Target: the putative HTH-type transcriptional regulator YybR, from Anaerolineaceae.

Target sequence: MTEIVKEERCPVEAVAEIIARKWVSLILRDLANGPQRFGQLEHSIKASPRILSMRLQELESDGLITRQVFAEVPPRTEYTLTDRGQLLIPLIDAMRQVGKDFI

Starting minibinder sequence: SPSIADLTEEQVERLGAVFRRAVEEVREFGRSSGSPERERLAREFIELVRRILEAMAEQLEDPEQAEEMRAMIREIFQ

Computed backbone of the complex, before any changes:
């Protein structure tokens, strides 16, 4: 939780920073369905490959996803939610419903 | 832009239902795992949800709705 919320910081602001990054909620939603390759995410999410790659690196750095490379020819890369990433989804869904339906 | 300050009683009730569901999902994640690490993470996220709801309650300008939301928070996190 240290990357998401620090005790002396506003938790709403911390969560808002994460979910305000474009494409983050869509990436996490797709990964909730199971591990995904870059191409699968790119097909589902209409971000440029450069932007998608940057968001995935940020999510990995924040501890919300992991990346695994399988030794194949060519190499296969898969992205998976961590436990922290999984727990963030119900919170993101709740915040989005509040913003969409009530504000 | 719309803000939380103007929520009606019905909207406060609906918001409570949304977050009650989120808290239950997080609690189930911690209970079903058998993992001390997942239990700790679940407690962390439950505290995060509580702090978010408290921050929302502070933004409400209608004192009756603020008290209703605080009562809801106490009920969810008792």
């Amino acid at each position: 939780m240290t990357e998401i919320v620090k005790e002396e910081r506003c938790p709403v602001e911390a969560v808002a920073e994460i979910i305000a990054r474009k494409w983050v909620s869509l990436i996490l939603r797709d990964l909730a369905n199971g591990p995904q390759r870059f191409g699968q995410l790119e097909h589902s999410i209409k971000a440029s490959p450069r932007i998608l790659s940057m968001r995935l690196q940020e999510l990995e750095s924040d501890g919300l996803i992991t990346r695994q490379v399988f030794a194949e020819v060519p190499p296969r890369t898969e992205y998976t939610l961590t436990d922290r990433g999984q727990l963030l989804i119900p919170l993101i869904d709740a915040m989005r419903q509040v913003g969409k339906d009530f504000i | 832009s719309p803000s939380i300050a103007d929520l009606t009683e019905e909207q406060v009730e609906r918001l409570g239902a949304v977050f009650r569901r989120a808290v239950e999902e997080v609690r189930e994640f911690g209970r079903s795992s058998g993992s001390p690490e997942r239990e700790r993470l679940a407690r962390e996220f439950i505290e995060l949800v509580r702090r978010i709801l408290e921050a929302m309650a502070e933004q409400l300008e209608d004192p009756e709705q603020a008290e209703e939301m605080r009562a809801m928070i106490r009920e969810i996190f008792q």

Every structure and binding outcome here is computed, and none has been measured.

## Step 1: Position 25

Problem: Does Glu25Asp, in helix 1, make the starting design a better binder?

Solution: No, a much worse one in the prediction. Binder Glu25 rests against target Pro90, whereas the aspartate variant cannot be placed reliably on the target. Aspartate keeps the negative charge but is one methylene shorter, so it probably offers the proline ring less nonpolar surface. The starting design remains the current lead.

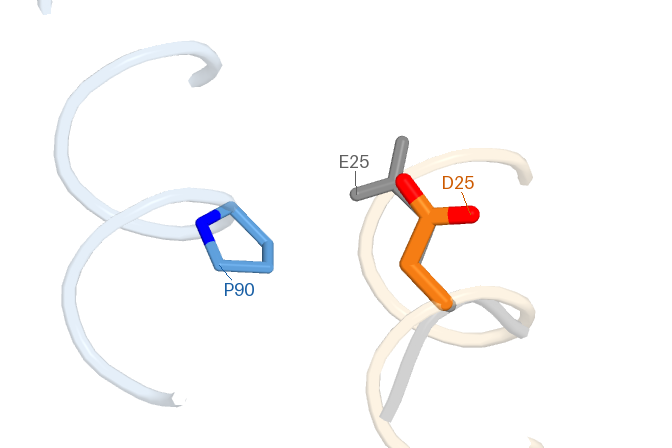
Glu25Asp beside target Pro90, with the old side chain in gray, the new one in orange and the target in blue. Only one of the repeated predictions is pictured each time, with dashes for its possible hydrogen bonds; a bond that most other predictions lack is treated as absent in the text.

## Step 2: Position 48

Problem: Is the Leu48Met variant, altered in helix 2, a weaker or stronger partner for the target?

Solution: Weaker, the prediction suggests. Binder Leu48 touches target Val5, Val15 and Leu91, and methionine keeps only the last two. Both side chains are hydrophobic, but branched leucine may fit this patch better than flexible methionine. Leucine stays.

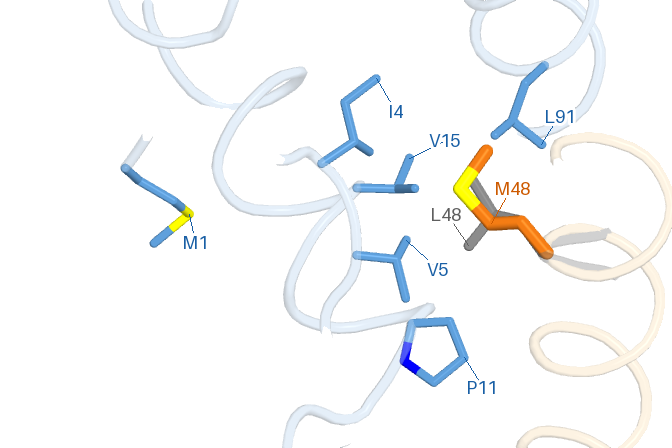
Leu48Met among target residues including Val5, Val15 and Leu91.

## Step 3: Position 7

Problem: True or false: the loop variant Leu7Asp binds the target less tightly than the current lead does.

Solution: True, it is predicted to bind less tightly. Binder Leu7 leans on target Phe102, while aspartate finds no lasting partner. Binder Arg14, Arg51 and Met56 also lose their contacts with target Phe102, Pro11 and Met95, respectively. A carboxylate is presumably a poor replacement for hydrocarbon beside an aromatic ring, and the substitution is dropped.

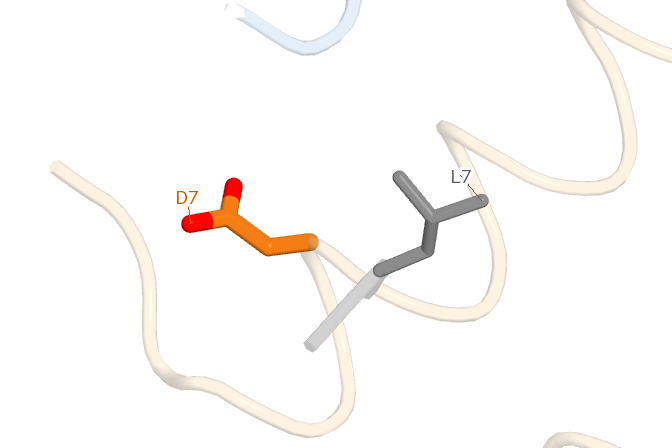
Leu7Asp, with the old binder laid onto the new pose and no target residue near enough to draw.

## Step 4: Position 25

Problem: Could Glu25Arg cost the binder some of its grip on the target?

Solution: No, the modelled grip tightens. Arginine preserves the contact with target Pro90 and adds a salt bridge to target Asp93, while binder Val26 now reaches Pro90 too. The gain could reflect the new pairing, the closer packing or simply the removal of a negative charge near that aspartate. Glu25Arg joins the current lead.

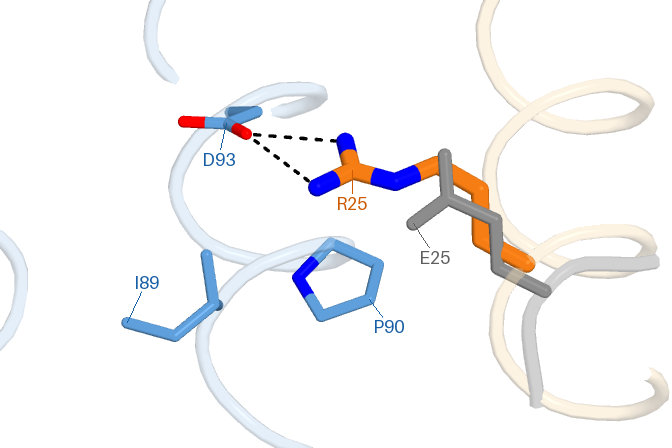
Glu25Arg with target Ile89, Pro90 and Asp93.

## Step 5: Position 51

Problem: What consequence does Arg51Gln, in helix 2, have for binding?

Solution: Predicted binding becomes stronger. Binder Arg51 lies against target Pro11, whereas glutamine only grazes target Pro11 and Val12. Elsewhere, binder Leu15 gains a contact with target Val98. A smaller, neutral residue may let the helices settle better, though the local contacts alone do not explain the gain. Arg51Gln is carried forward.

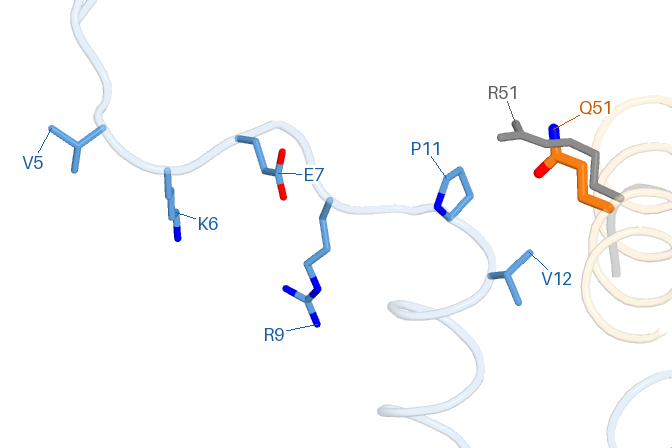
Arg51Gln near target residues including Arg9, Pro11 and Val12.

## Step 6: Position 25

Problem: Does Arg25Leu make the current lead a better binder?

Solution: No, it is predicted to bind about as well. Leucine still covers target Pro90 but cannot form the salt bridge to target Asp93, and binder Leu48 loses touch with target Val12. The bridge thus seems dispensable, and covering the proline without a negative charge may matter more. Arg25 stays in the lead.

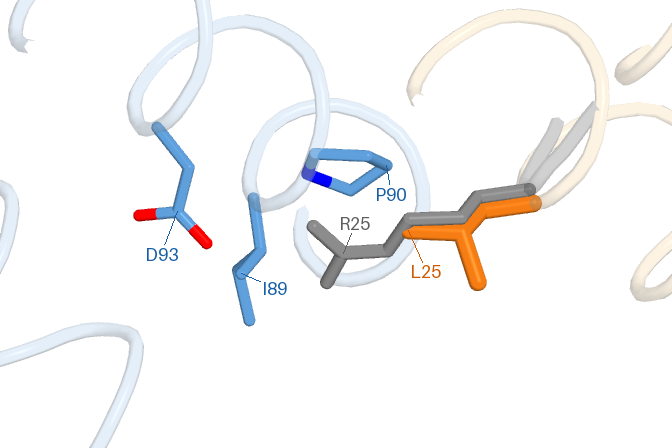
Arg25Leu with target Ile89, Pro90 and Asp93.

## Step 7: Positions 11, 44 and 45

Problem: Is the Gln11Ile/Glu44Gly/Phe45Trp variant a weaker or stronger partner for the target?

Solution: Far weaker, by prediction, and no dependable complex emerges. In the lead, Gln11 on helix 1 touches target Phe102; on helix 2, Glu44 pairs with target Arg84 and Phe45 sits against target Arg84, Leu87 and Leu88. Glycine removes a salt bridge and may loosen the helix, and tryptophan may be too bulky, but their effects cannot be separated. None is kept.

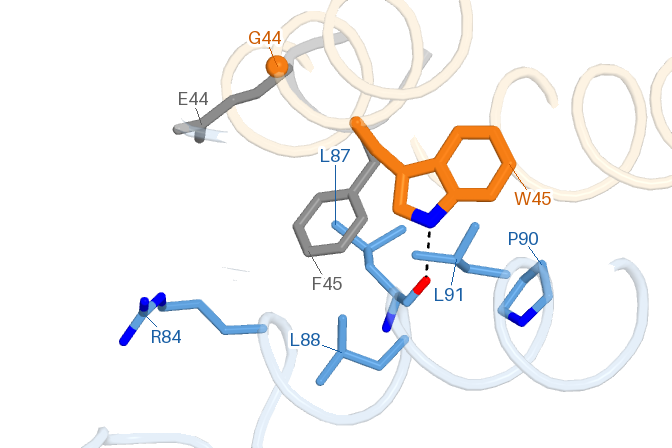
Glu44Gly/Phe45Trp near target Arg84, Leu87, Leu88, Pro90 and Leu91.

## Step 8: Position 44

Problem: True or false: the Glu44Lys variant binds the target less tightly than the current lead does.

Solution: True, its computed binding is much weaker, with no trustworthy bound arrangement. Binder Glu44 forms a salt bridge with target Arg84, and lysine would replace that attraction with two neighbouring positive charges. This lone substitution suggests that charge matching matters here. Glutamate stays.

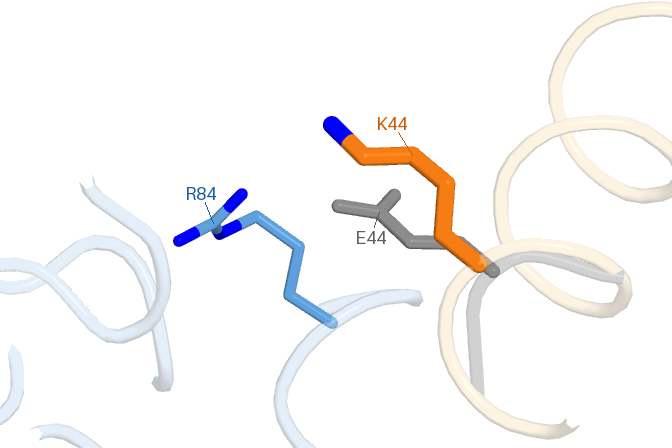
Glu44Lys beside target Arg84.

## Step 9: Positions 19, 25 and 42

Problem: Could Phe19Leu/Arg25Leu/Ala42Ile cost the binder some of its grip?

Solution: Yes, the predicted grip loosens greatly, and the binder's placement becomes uncertain. Binder Phe19, on helix 1, spans target Ala94, Met95 and Val98, while Ala42, on helix 2, just brushes target Leu87. Arg25Leu is tolerated alone, so suspicion falls on losing the aromatic ring, crowding from isoleucine, or both. The lead is unchanged.

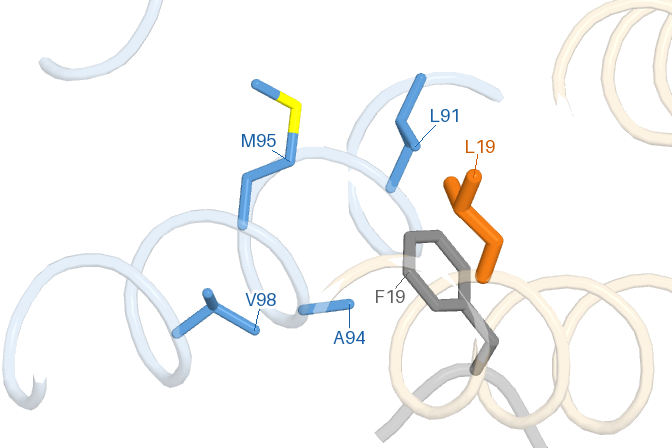
Phe19Leu with target Leu91, Ala94, Met95 and Val98.

## Step 10: Position 26

Problem: What consequence does Val26Ala, in helix 1, have for binding?

Solution: Modelled binding becomes much weaker. Binder Val26 fits against target Leu87 and Pro90, and with alanine no convincing complex is found. Removing just two methyl groups probably leaves a gap in an important hydrophobic contact. Valine is retained.

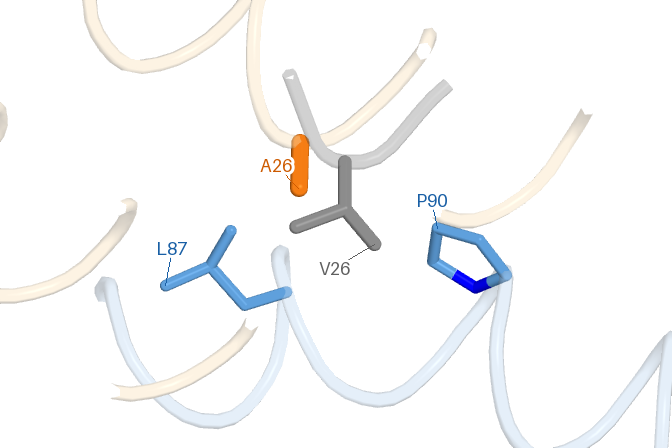
Val26Ala beside target Leu87 and Pro90.

## Step 11: Positions 29, 38 and 41

Problem: Does Phe29Tyr/Arg38Met/Leu41Val make this a better binder?

Solution: No, a far worse one by prediction, with no reliable placement. Binder Phe29 contacts target Asp83, Gln86 and Leu87, binder Arg38 forms a salt bridge with that aspartate, and binder Leu41 touches target Arg84. The added hydroxyl, lost charge and shortened side chain could each disturb this patch. All three are discarded.

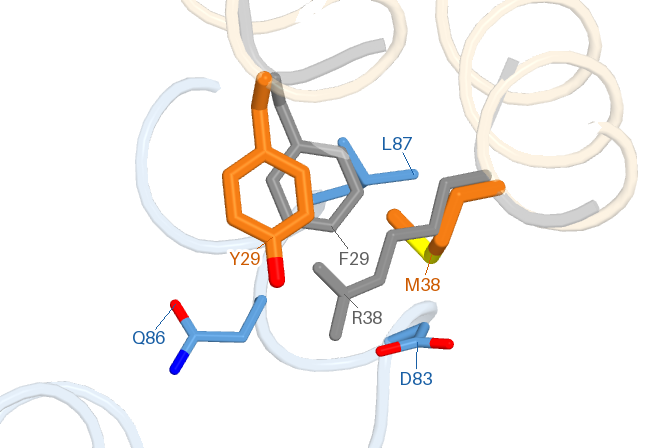
Phe29Tyr/Arg38Met with target Asp83, Gln86 and Leu87.

## Step 12: Positions 19, 26 and 45

Problem: Is the Phe19Leu/Val26Ile/Phe45Leu variant a weaker or stronger partner?

Solution: Much weaker, the modelling indicates, and its docking is unresolved. Together, the original binder residues cover a target stretch from Arg84 to Val98. The replacements remain hydrophobic but remove two rings and enlarge the valine, which suggests that shape matters as well as oiliness. No single substitution can be blamed, and none is kept.

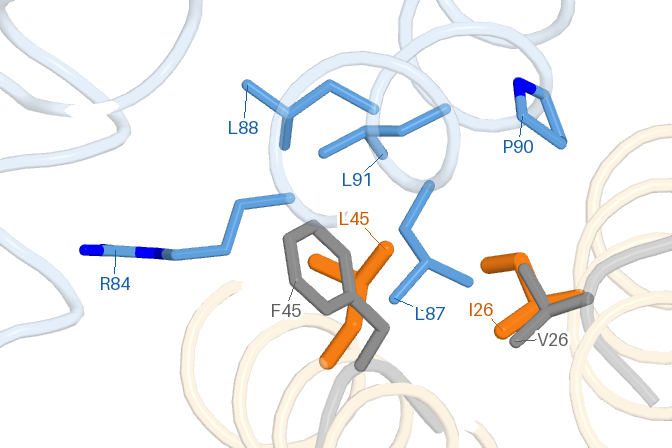
Val26Ile/Phe45Leu near target Arg84, Leu87, Leu88, Pro90 and Leu91.

## Step 13: Positions 2, 18 and 49

Problem: True or false: the Pro2Arg/Val18Pro/Val49Ile variant binds less tightly than the current lead does.

Solution: False; it is predicted to bind more tightly. In the binder's opening loop, Arg2 reaches target Ile103, where Pro2 has no stable contact in the lead. Binder Pro18 keeps valine's contacts with target Ala94 and Gln97 and adds Val98; proline often disrupts helices, but helix 1 appears to accommodate it. On helix 2, Ile49 lightly touches target Leu91, where valine has no steady partner. The credit cannot be divided, and all three enter the current lead.

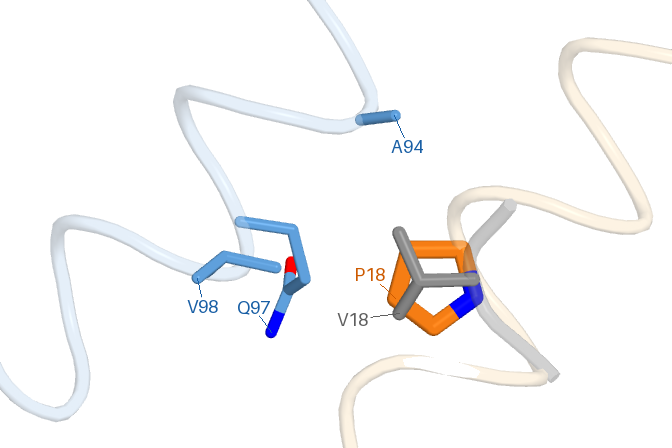
Val18Pro with target Ala94, Gln97 and Val98.

## Step 14: Positions 7, 29 and 44

Problem: Could Leu7Ile/Phe29Met/Glu44Leu cost the binder some of its grip?

Solution: Yes, the computed grip loosens sharply, leaving no well-defined complex. In the lead, Leu7 meets target Phe102, Phe29 meets target Asp83 and Leu87, and Glu44 pairs with target Arg84. Losing that salt bridge is a plausible cause, given step 8, though the missing ring or altered loop branching may contribute. The lead stands.

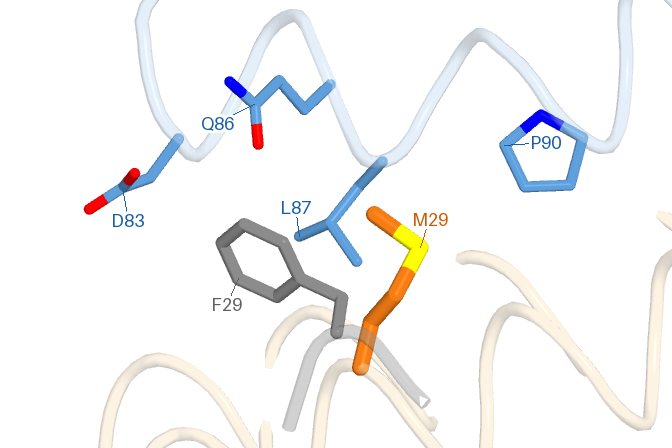
Phe29Met with target Asp83, Gln86, Leu87 and Pro90.

## Step 15: Position 48

Problem: What consequence does Leu48Val have for binding?

Solution: Binding is expected to weaken. In the current lead, Leu48 reaches target Pro11, Val12 and Val15, but the shorter valine touches only Pro11. Taken with the methionine result, this suggests that the patch favors both leucine's reach and its shape. Leucine stays.

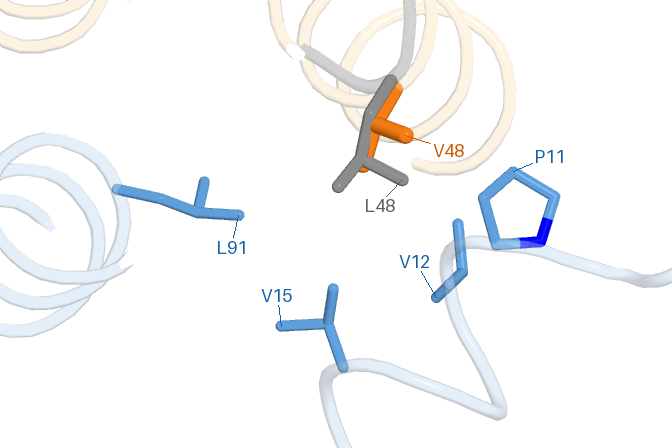
Leu48Val among target Pro11, Val12, Val15 and Leu91.

## Step 16: Position 15

Problem: Does Leu15Val, in helix 1, make this a better binder?

Solution: No, the prediction is essentially no different. Either side chain contacts target Val98 and Phe102. Binder Leu48 gains a contact with target Leu91, while binder Gln11 loses its contact with target Phe102. A smaller hydrophobic residue seems sufficient here, but the lead keeps Leu15.

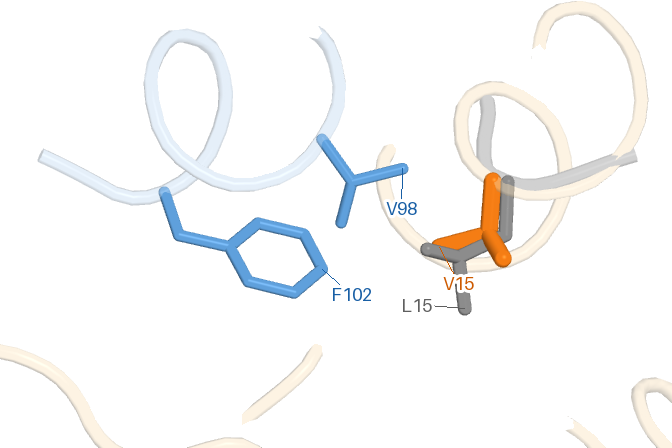
Leu15Val beside target Val98 and Phe102.

## Step 17: Positions 19, 45 and 48

Problem: Is the Phe19Arg/Phe45Glu/Leu48Glu variant a weaker or stronger partner?

Solution: Far weaker in the prediction, which finds no credible binding mode. Binder Phe19, Phe45 and Leu48 cover largely nonpolar target surface, including Met95, Leu88 and Val15, respectively. Burying charges there would probably cost their hydration as well as the hydrophobic packing, although the individual effects are unknown. The set is rejected.

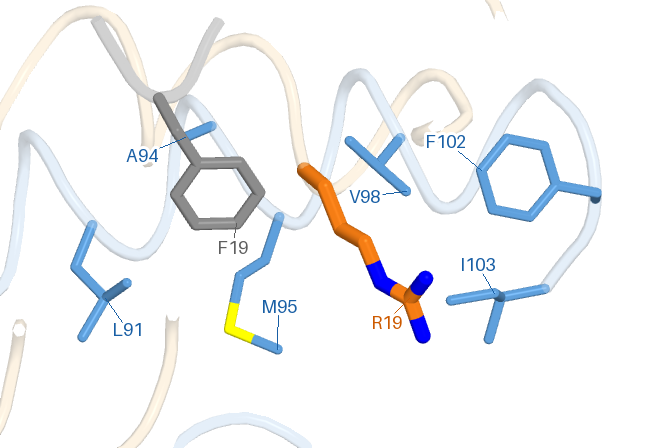
Phe19Arg, with the variant laid onto the earlier design's pose, near target residues including Ala94, Met95 and Val98.

## Step 18: Positions 44, 45 and 52

Problem: True or false: the helix 2 variant Glu44Arg/Phe45Tyr/Ile52Met binds less tightly than the current lead does.

Solution: True, its modelled binding is weaker. Binder Arg44 puts a like charge beside target Arg84 in place of the salt bridge. Binder Tyr45 still meets target Leu87 and Leu88 and now hydrogen-bonds to the Arg84 backbone. Binder Met52 keeps target Val12 and Leu91 and adds Met95. Repulsion plausibly outweighs these additions, which may explain a milder loss than with Glu44Lys. None is adopted.

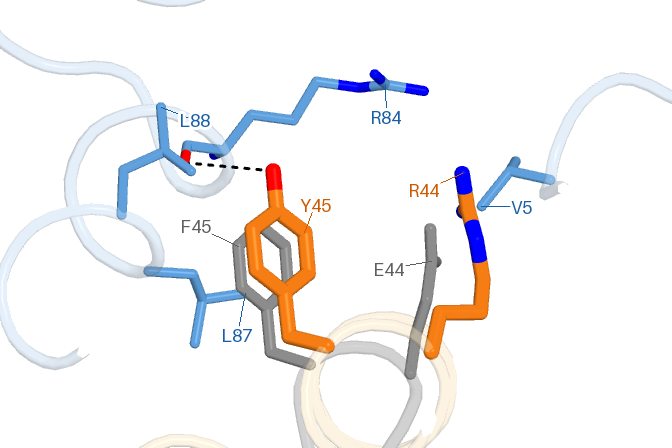
Glu44Arg/Phe45Tyr with target Val5, Arg84, Leu87 and Leu88.

## Step 19: Position 65

Problem: Could Gln65Val, in helix 3, cost the binder some of its grip?

Solution: No, the predicted grip stays about as before. Neither glutamine nor valine makes a persistent contact with the target, which probably explains the indifference. The lead keeps Gln65.

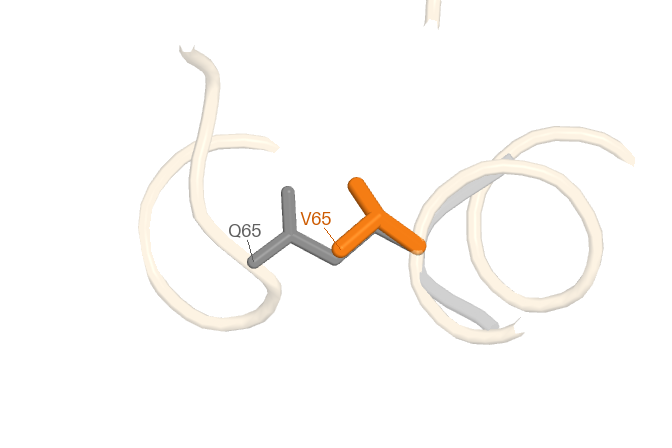
Gln65Val, with no target residue near enough to draw.

## The resulting design

The best design overall is the lead from step 13, carrying Pro2Arg/Val18Pro/Glu25Arg/Val49Ile/Arg51Gln. It is predicted to bind far better than the starting design, and its interface is modelled with confidence.

Final sequence: SRSIADLTEEQVERLGAPFRRAVERVREFGRSSGSPERERLAREFIELIRQILEAMAEQLEDPEQAEEMRAMIREIFQ

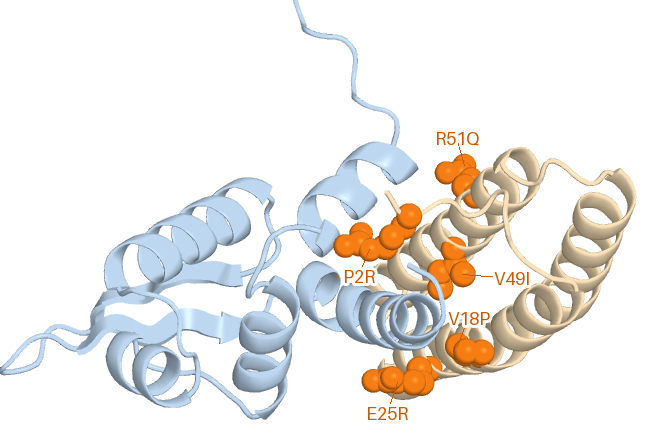
The whole final complex, with the target in pale blue, the binder in pale orange and the side chains that differ from the start as orange spheres.

## What this target wants

The predictions favor a closely fitted hydrophobic face across binder helices 1 and 2. Single substitutions support binder Val26 against target Leu87 and Pro90, binder Leu48 against target Pro11, Val12 and Val15, and binder Leu7 against target Phe102. Binder Phe19, Phe29 and Phe45 also appear central, although they are changed only in combinations. Likewise, binder Arg2, Pro18 and Ile49 are favored only as a set.

Around this face, the predictions favor an acidic binder Glu44 opposite target Arg84, and the best design retains Arg38 opposite target Asp83. Binder position 25 does best with arginine or leucine covering target Pro90, position 51 prefers glutamine to arginine, and position 15 accepts leucine or valine.

The predictions argue against a negative charge at binder position 25, a positive one at 44, charged residues on the nonpolar contacts, and smaller side chains at 26 or 48.